Engineer: The target is a transcription elongation factor from Alphaproteobacteria.

Target sequence: MASERSAAELDQDPLIVADGRQSDAAAALQRGVCRTLRAFGHSVITELPLANGRRADVVALSASGDIMIVEIKSCLTDYRTDGKWHEYLDFCDRLYFAVSADFPNEVIPERAGLILADRYGAELVREPTEERLNAARRKTMMLCFARAAALRLQHHLDPGCGLRS

Starting minibinder sequence: GIKALMELAEQLIEATKKTHPEYAKRYRLLLRRFEHIEEMGDTEEAEEDLEETVRKFQKVLAMFARKLKREAETGEGGDEEDAE

Predicted structure:
Amino acid sequence: MASERSAAELDQDPLIVADGRQSDAAAALQRGVCRTLRAFGHSVITELPLANGRRADVVALSASGDIMIVEIKSCLTDYRTDGKWHEYLDFCDRLYFAVSADFPNEVIPERAGLILADRYGAELVREPTEERLNAARRKTMMLCFARAAALRLQHHLDPGCGLRS
Amino acid sequence: GIKALMELAEQLIEATKKTHPEYAKRYRLLLRRFEHIEEMGDTEEAEEDLEETVRKFQKVLAMFARKLKREAETGEGGDEEDAE
């Protein structure tokens, strides 16, 4: 499956977030969520592939090693079509859904937390049930986070180097 | 104008913060958005953002009105907590 890739094609690598399915509304919510998490002192990454084949919209890592996933739902259809949201629970200590102010939040599972967001920031409405990752899962997620972040940083600093993870 | 919308949002935050805190948070987010739009000045981006924010505000008002109507029809505890 190997193919020759140019620098422009590497910019569209799935790890570099070239998913054309994200709507402008979802992108705006993601931006506000990320800005707020960074303001709280967390490190954040977007569109992180997980070991189970899913891709988390936002992953945040606290200074003490807490791992949070925030899934962006810009409309009810997005939520209704994600029947497997519970699979994210194996990869975080706390799971949140982030929605716009006009989203009817009664449909969001009580197991998950709730964040209201716009393109500039976010407000926490409800904390989730916390289930701490075991040590092996935590180490795996921290490595996944660090490797993706390093790849994306190097790609930003030296586009066209042809490096992979 | 936008200052009237901000005043309305502030009144709604105050009116809902004790009985419907999730709606107070929705109005607070919208108020912050109006503040950002005001800081942008008279630009095309500000006008587009304002139109979107007004539409969302109207939706939240409709959502809240429906919630109050349901509470009145069912007699849910939220409506009756002031009986003490």

Analyst: All structures and binding effects here come from a predictive model, not from laboratory measurement.

Engineer: What does L29M do in the binder's second helix?

Analyst: Predicted affinity is essentially unchanged. Binder Leu29 rests on the target's Leu116, Ala117 and Asp118, along a strand. Methionine keeps those contacts and also reaches target Ala101 and Ala122. Either flexible or branched, a nonpolar chain seems to suit this patch, and the parent sequence keeps leucine.

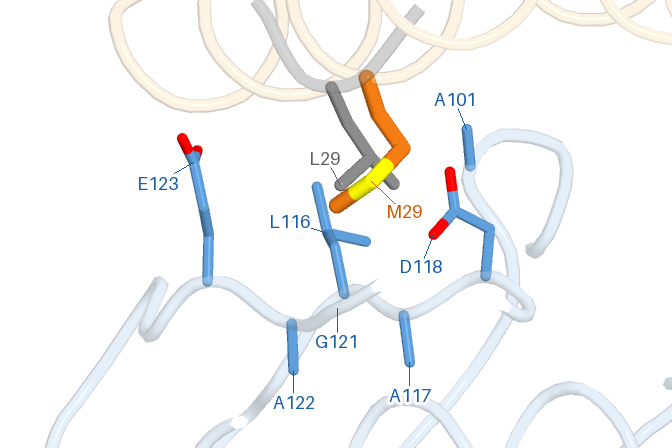
L29M near target Leu116, Ala117 and Asp118, with the old side chain gray, the new one orange and target residues blue. The close-ups each come from a single predicted structure, whose polar contacts are dashed; the text counts only contacts that most of the models share.

Engineer: What about R26F, on the same helix?

Analyst: Predicted affinity falls sharply. Binder Arg26 hydrogen-bonds to the target's loop backbone at Ala101 and Phe103, and lies against its Asn105 and Leu116. With phenylalanine, the model finds no reliable binding arrangement. The ring cannot donate hydrogen bonds, which is a plausible cause.

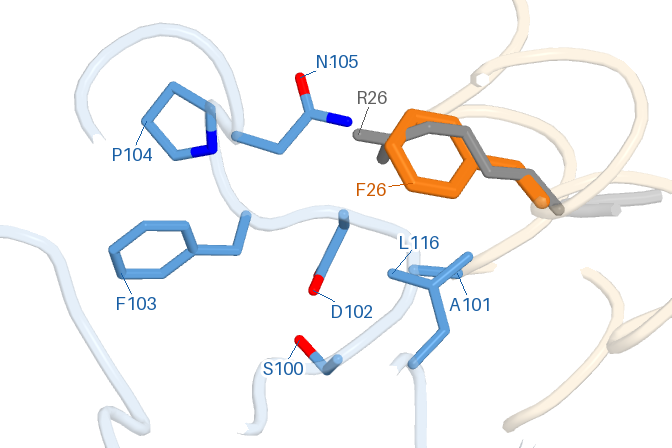
R26F beside target Ala101, Phe103, Asn105 and Leu116.

Engineer: And R26W?

Analyst: This candidate is far less likely to bind, by the model, and its placement is uncertain. Tryptophan has a hydrogen-bond donor, but it sits in a bulky, rigid ring that probably cannot reach the target's backbone as arginine does. Arg26 stays in the parent sequence.

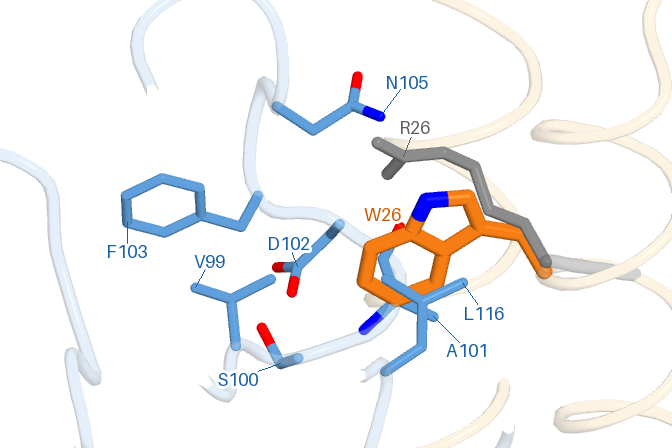
R26W laid onto the earlier design's pose, near target Ala101, Phe103 and Leu116.

Engineer: How does R32V fare, further along that helix?

Analyst: The predicted effect is strongly negative. Binder Arg32 forms a salt bridge with Glu123 on a target strand, and the valine candidate has no dependable pose. Valine is short, uncharged and less suited to helices, so both the lost charge pair and a weaker helix may contribute. It is not kept.

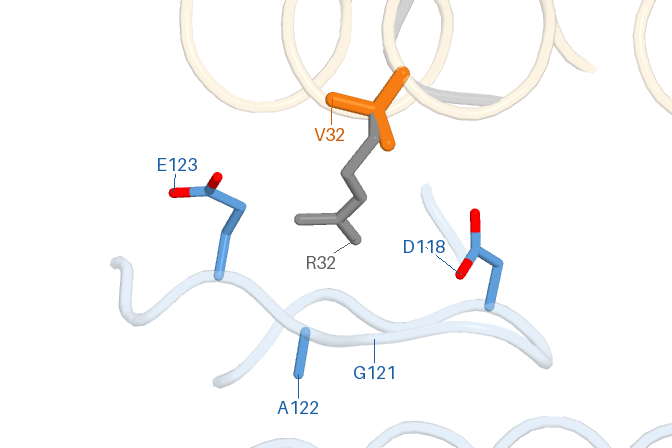
R32V laid onto the earlier design's pose, near target Asp118 and Glu123.

Engineer: What happens with D49E, in the binder's third helix?

Analyst: Predicted affinity rises. Binder Asp49 only grazes the target's Tyr120. Glutamate lies against both Arg119 and Tyr120 in that target loop, forming a salt bridge with the former and a hydrogen bond with the latter. One extra methylene apparently brings the same charge within reach. Binder Leu29 and Arg33 also gain contacts, and D49E enters the parent sequence.

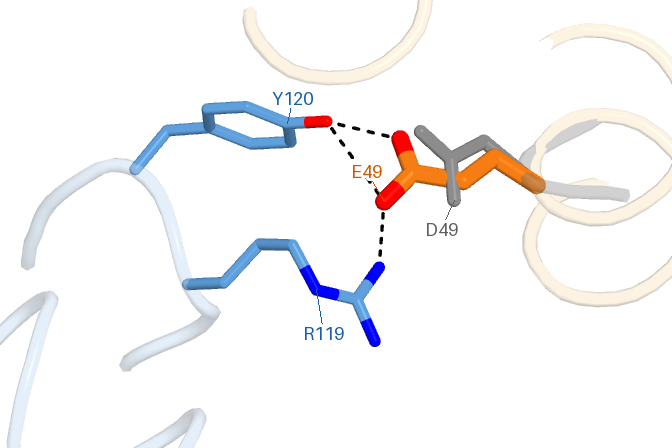
D49E beside target Arg119 and Tyr120.

Engineer: What does L29H do on that background?

Analyst: It is expected to hurt badly. Binder Leu29 now covers target Ala122 as well as Leu116, Ala117 and Asp118, whereas histidine leaves the model unable to place the binder with confidence. Since methionine is tolerated, I infer that this patch favors a nonpolar chain over a polar ring. Leucine remains.

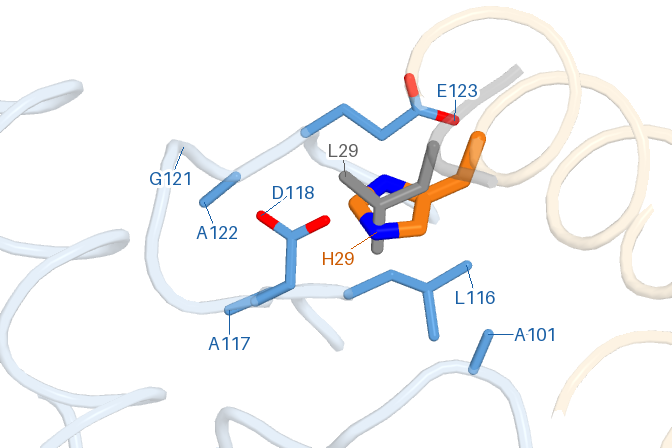
L29H near target Leu116, Ala117, Asp118 and Ala122.

Engineer: How about R26K?

Analyst: The predicted effect is positive. In the current parent sequence, binder Arg26 hydrogen-bonds to the target's Ala101 backbone and Asn105, and touches Leu116. Lysine keeps all of that, adds a bond to the Phe103 backbone and nestles against Ala101. A slim, flexible chain with a compact charged tip seems to fit best, consistent with the aromatic results. R26K is carried forward.

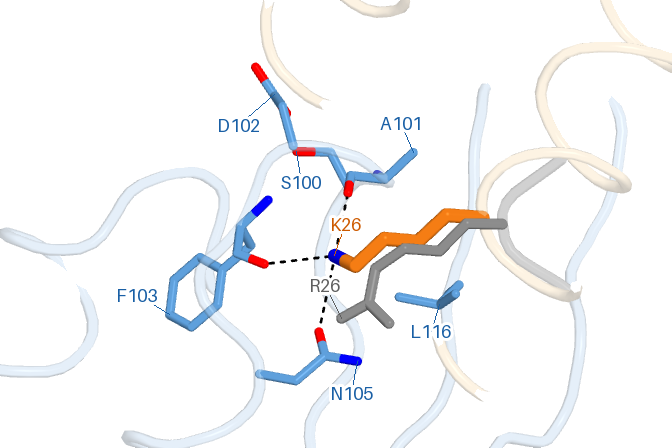
R26K among target Ala101, Phe103, Asn105 and Leu116.

Engineer: What comes of M63R, in the third helix?

Analyst: The candidate is less likely to bind, by the model. Binder Met63 leans on target Asp102. Arginine instead hydrogen-bonds to that residue's backbone and touches target Pro104. Binder Thr or Glu contacts aside, the main losses are nearby: Lys56 gives up its salt bridge to target Asp102, and Val60 leaves target Ala101. These may outweigh the new bond and a contact gained between binder Glu22 and target Val125, so methionine stays.

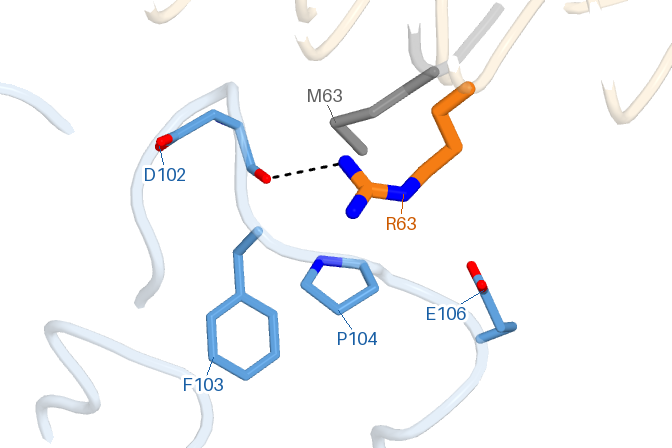
M63R beside target Asp102 and Pro104.

Engineer: And K56Y, on the same helix?

Analyst: Predicted affinity falls. Binder Lys56 both touches target Asp102 and pairs with its charge, while tyrosine only touches it. Binder Leu30 also loses contact with target Ala101, and binder Glu49 no longer rests on target Tyr120. The large ring may unsettle the fit more widely, and it is not adopted.

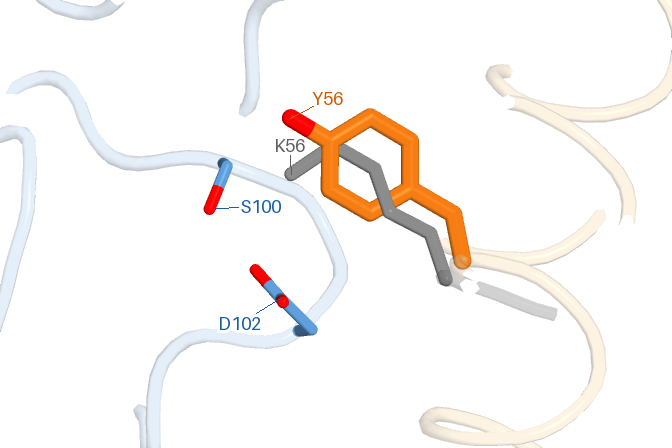
K56Y next to target Ser100 and Asp102.

Engineer: What is the result of E22T, in the second helix?

Analyst: It is expected to help. In this parent sequence, binder Glu22 merely brushes the target's Asn105 and Leu116. Threonine settles against target Val125, although binder Leu30 loses its contact with target Ala101. A small, methyl-bearing side chain plausibly suits that valine better than a loosely engaged acid. E22T joins the parent sequence.

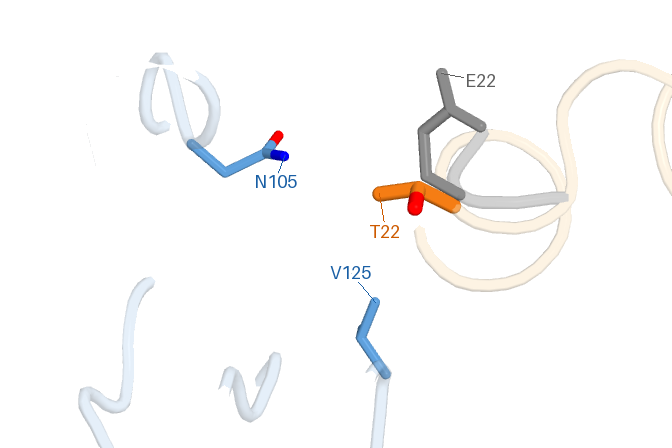
E22T near target Asn105 and Val125.

Engineer: What does L29H do with Lys26 and Thr22 in the binder?

Analyst: Predicted affinity again drops steeply. Histidine touches target Leu116 and Ala117 but loses leucine's contact with Asp118. Binder Leu30 regains target Ala101, yet binder Thr22 leaves target Val125, binder Lys25 loses its bond to the target's Leu124 backbone, and binder Lys56 loses its salt bridge. The polar ring appears to disturb much of the interface, so leucine is retained.

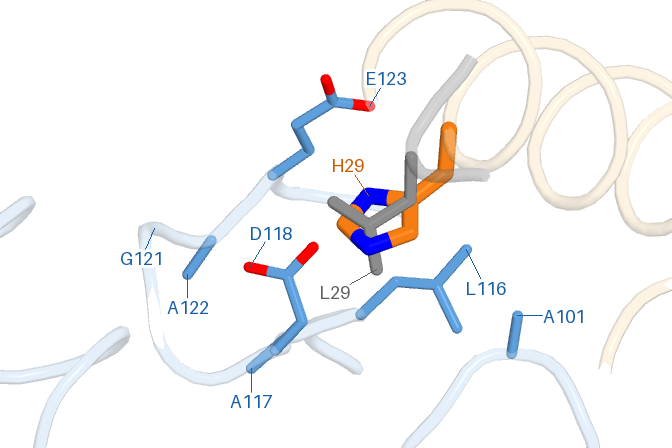
L29H beside target Leu116, Ala117 and Asp118.

Engineer: How does K25A turn out, in that same helix?

Analyst: The predicted effect is negative. Binder Lys25 hydrogen-bonds to the target's Leu124 backbone and lies along Val125, while alanine touches only target Leu116. Binder Arg28 and Arg32 gain contacts, but Thr22 slips off target Val125, and Lys26 loses its packing on target Ala101 and its bond to the Phe103 backbone. Lys25 probably helps hold the helix in position, and it stays.

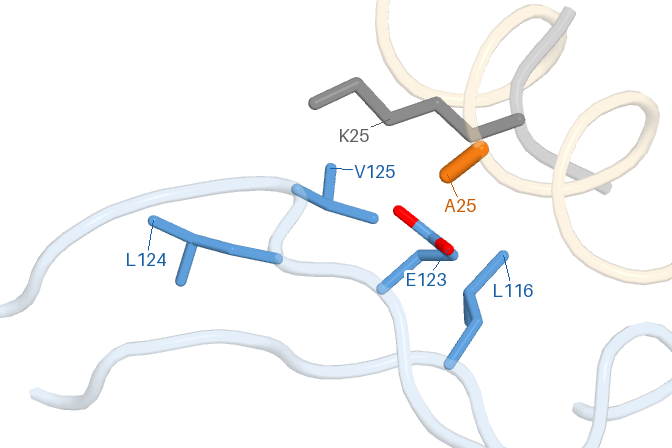
K25A near target Leu116, Leu124 and Val125.

Engineer: What about E49Y?

Analyst: By the model, binding becomes less likely. Tyrosine touches target Arg119 and hydrogen-bonds to it, but gives up binder Glu49's salt bridge and its interactions with target Tyr120. Taken with the aspartate result, this suggests the site wants both negative charge and enough reach. The parent sequence keeps glutamate.

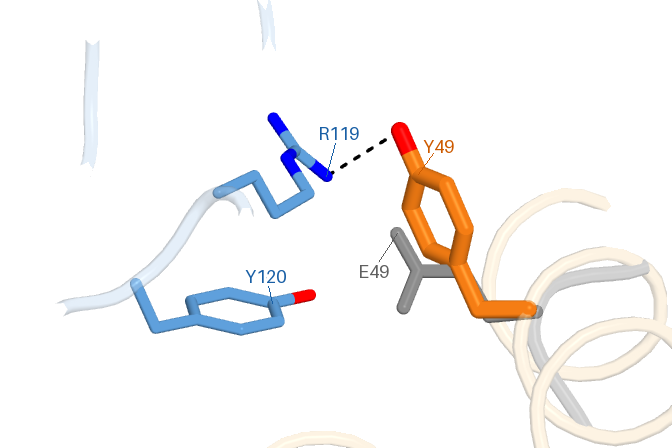
E49Y beside target Arg119 and Tyr120.

Engineer: And M63R, now that the binder carries Thr22?

Analyst: It is expected to hurt here too. Arginine again trades methionine's packing on target Asp102 for a backbone hydrogen bond and contact with target Pro104. This time the other loss is binder Glu49's packing on target Tyr120. The contacts do not fully explain the drop, but arginine forms no salt bridge with Asp102 in either background. Met63 remains.

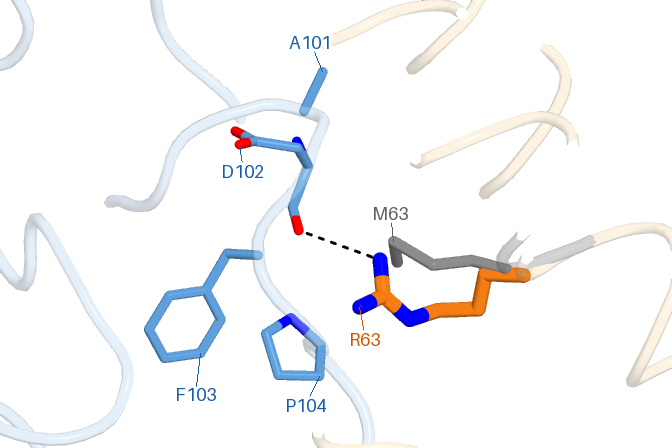
M63R near target Asp102, Phe103 and Pro104.

Engineer: What does K56I do?

Analyst: Predicted affinity rises. Isoleucine keeps binder Lys56's contact with target Asp102 without the salt bridge. Elsewhere, binder Lys25 gains contact with target Leu124, and binder Arg28 with target Glu123. Tyrosine and isoleucine both remove the charge, so its loss alone cannot explain the tyrosine result. A compact aliphatic chain may simply seat the helices better. K56I is carried forward.

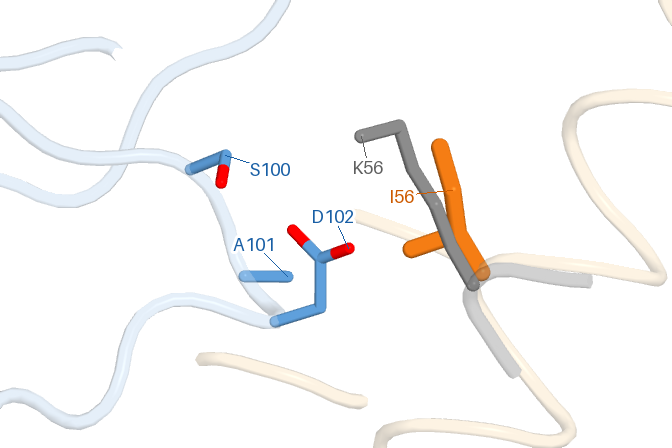
K56I beside target Ala101 and Asp102.

Engineer: Which design comes out best overall?

Analyst: The one combining D49E, R26K, E22T and K56I. It is predicted to bind far better than the starting design, and its modelled interface is confident.

Final sequence: GIKALMELAEQLIEATKKTHPTYAKKYRLLLRRFEHIEEMGDTEEAEEELEETVRIFQKVLAMFARKLKREAETGEGGDEEDAE

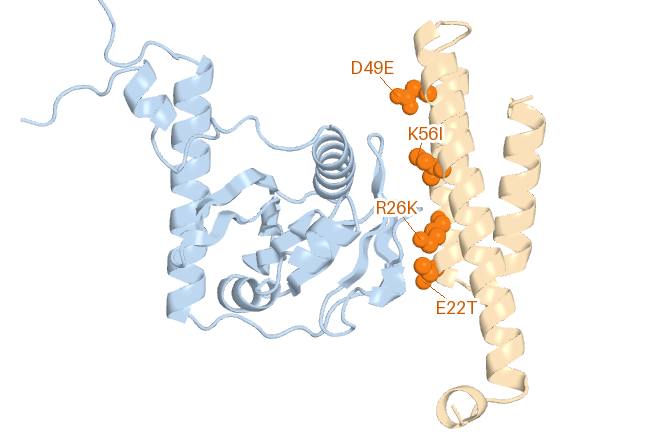
The whole final complex, with the target pale blue, the binder pale orange and side chains that differ from the start shown as orange spheres.

Engineer: What does this target want from a binder?

Analyst: On the binder's second helix, the predictions favor a nonpolar chain at 29, leucine or methionine, over the target strand around Leu116. They favor a slender, positively charged donor at 26, preferably lysine, for the target's Ala101 and Phe103 backbone. Binder Lys25 reaches the target's Leu124 backbone, both it and Arg32 pair with target Glu123, and a small threonine at 22 meets target Val125.

On the third helix, they favor glutamate at 49 for target Arg119 and Tyr120, with binder Glu52 also pairing with Arg119. Around target Asp102, they favor isoleucine at 56 and methionine at 63, alongside binder Val60 and the salt bridge from binder Lys59, neither of which is varied here.

The predictions argue against aromatic rings at binder positions 26, 49 and 56, histidine at 29, arginine at 63, and short, uncharged replacements for Lys25 or Arg32.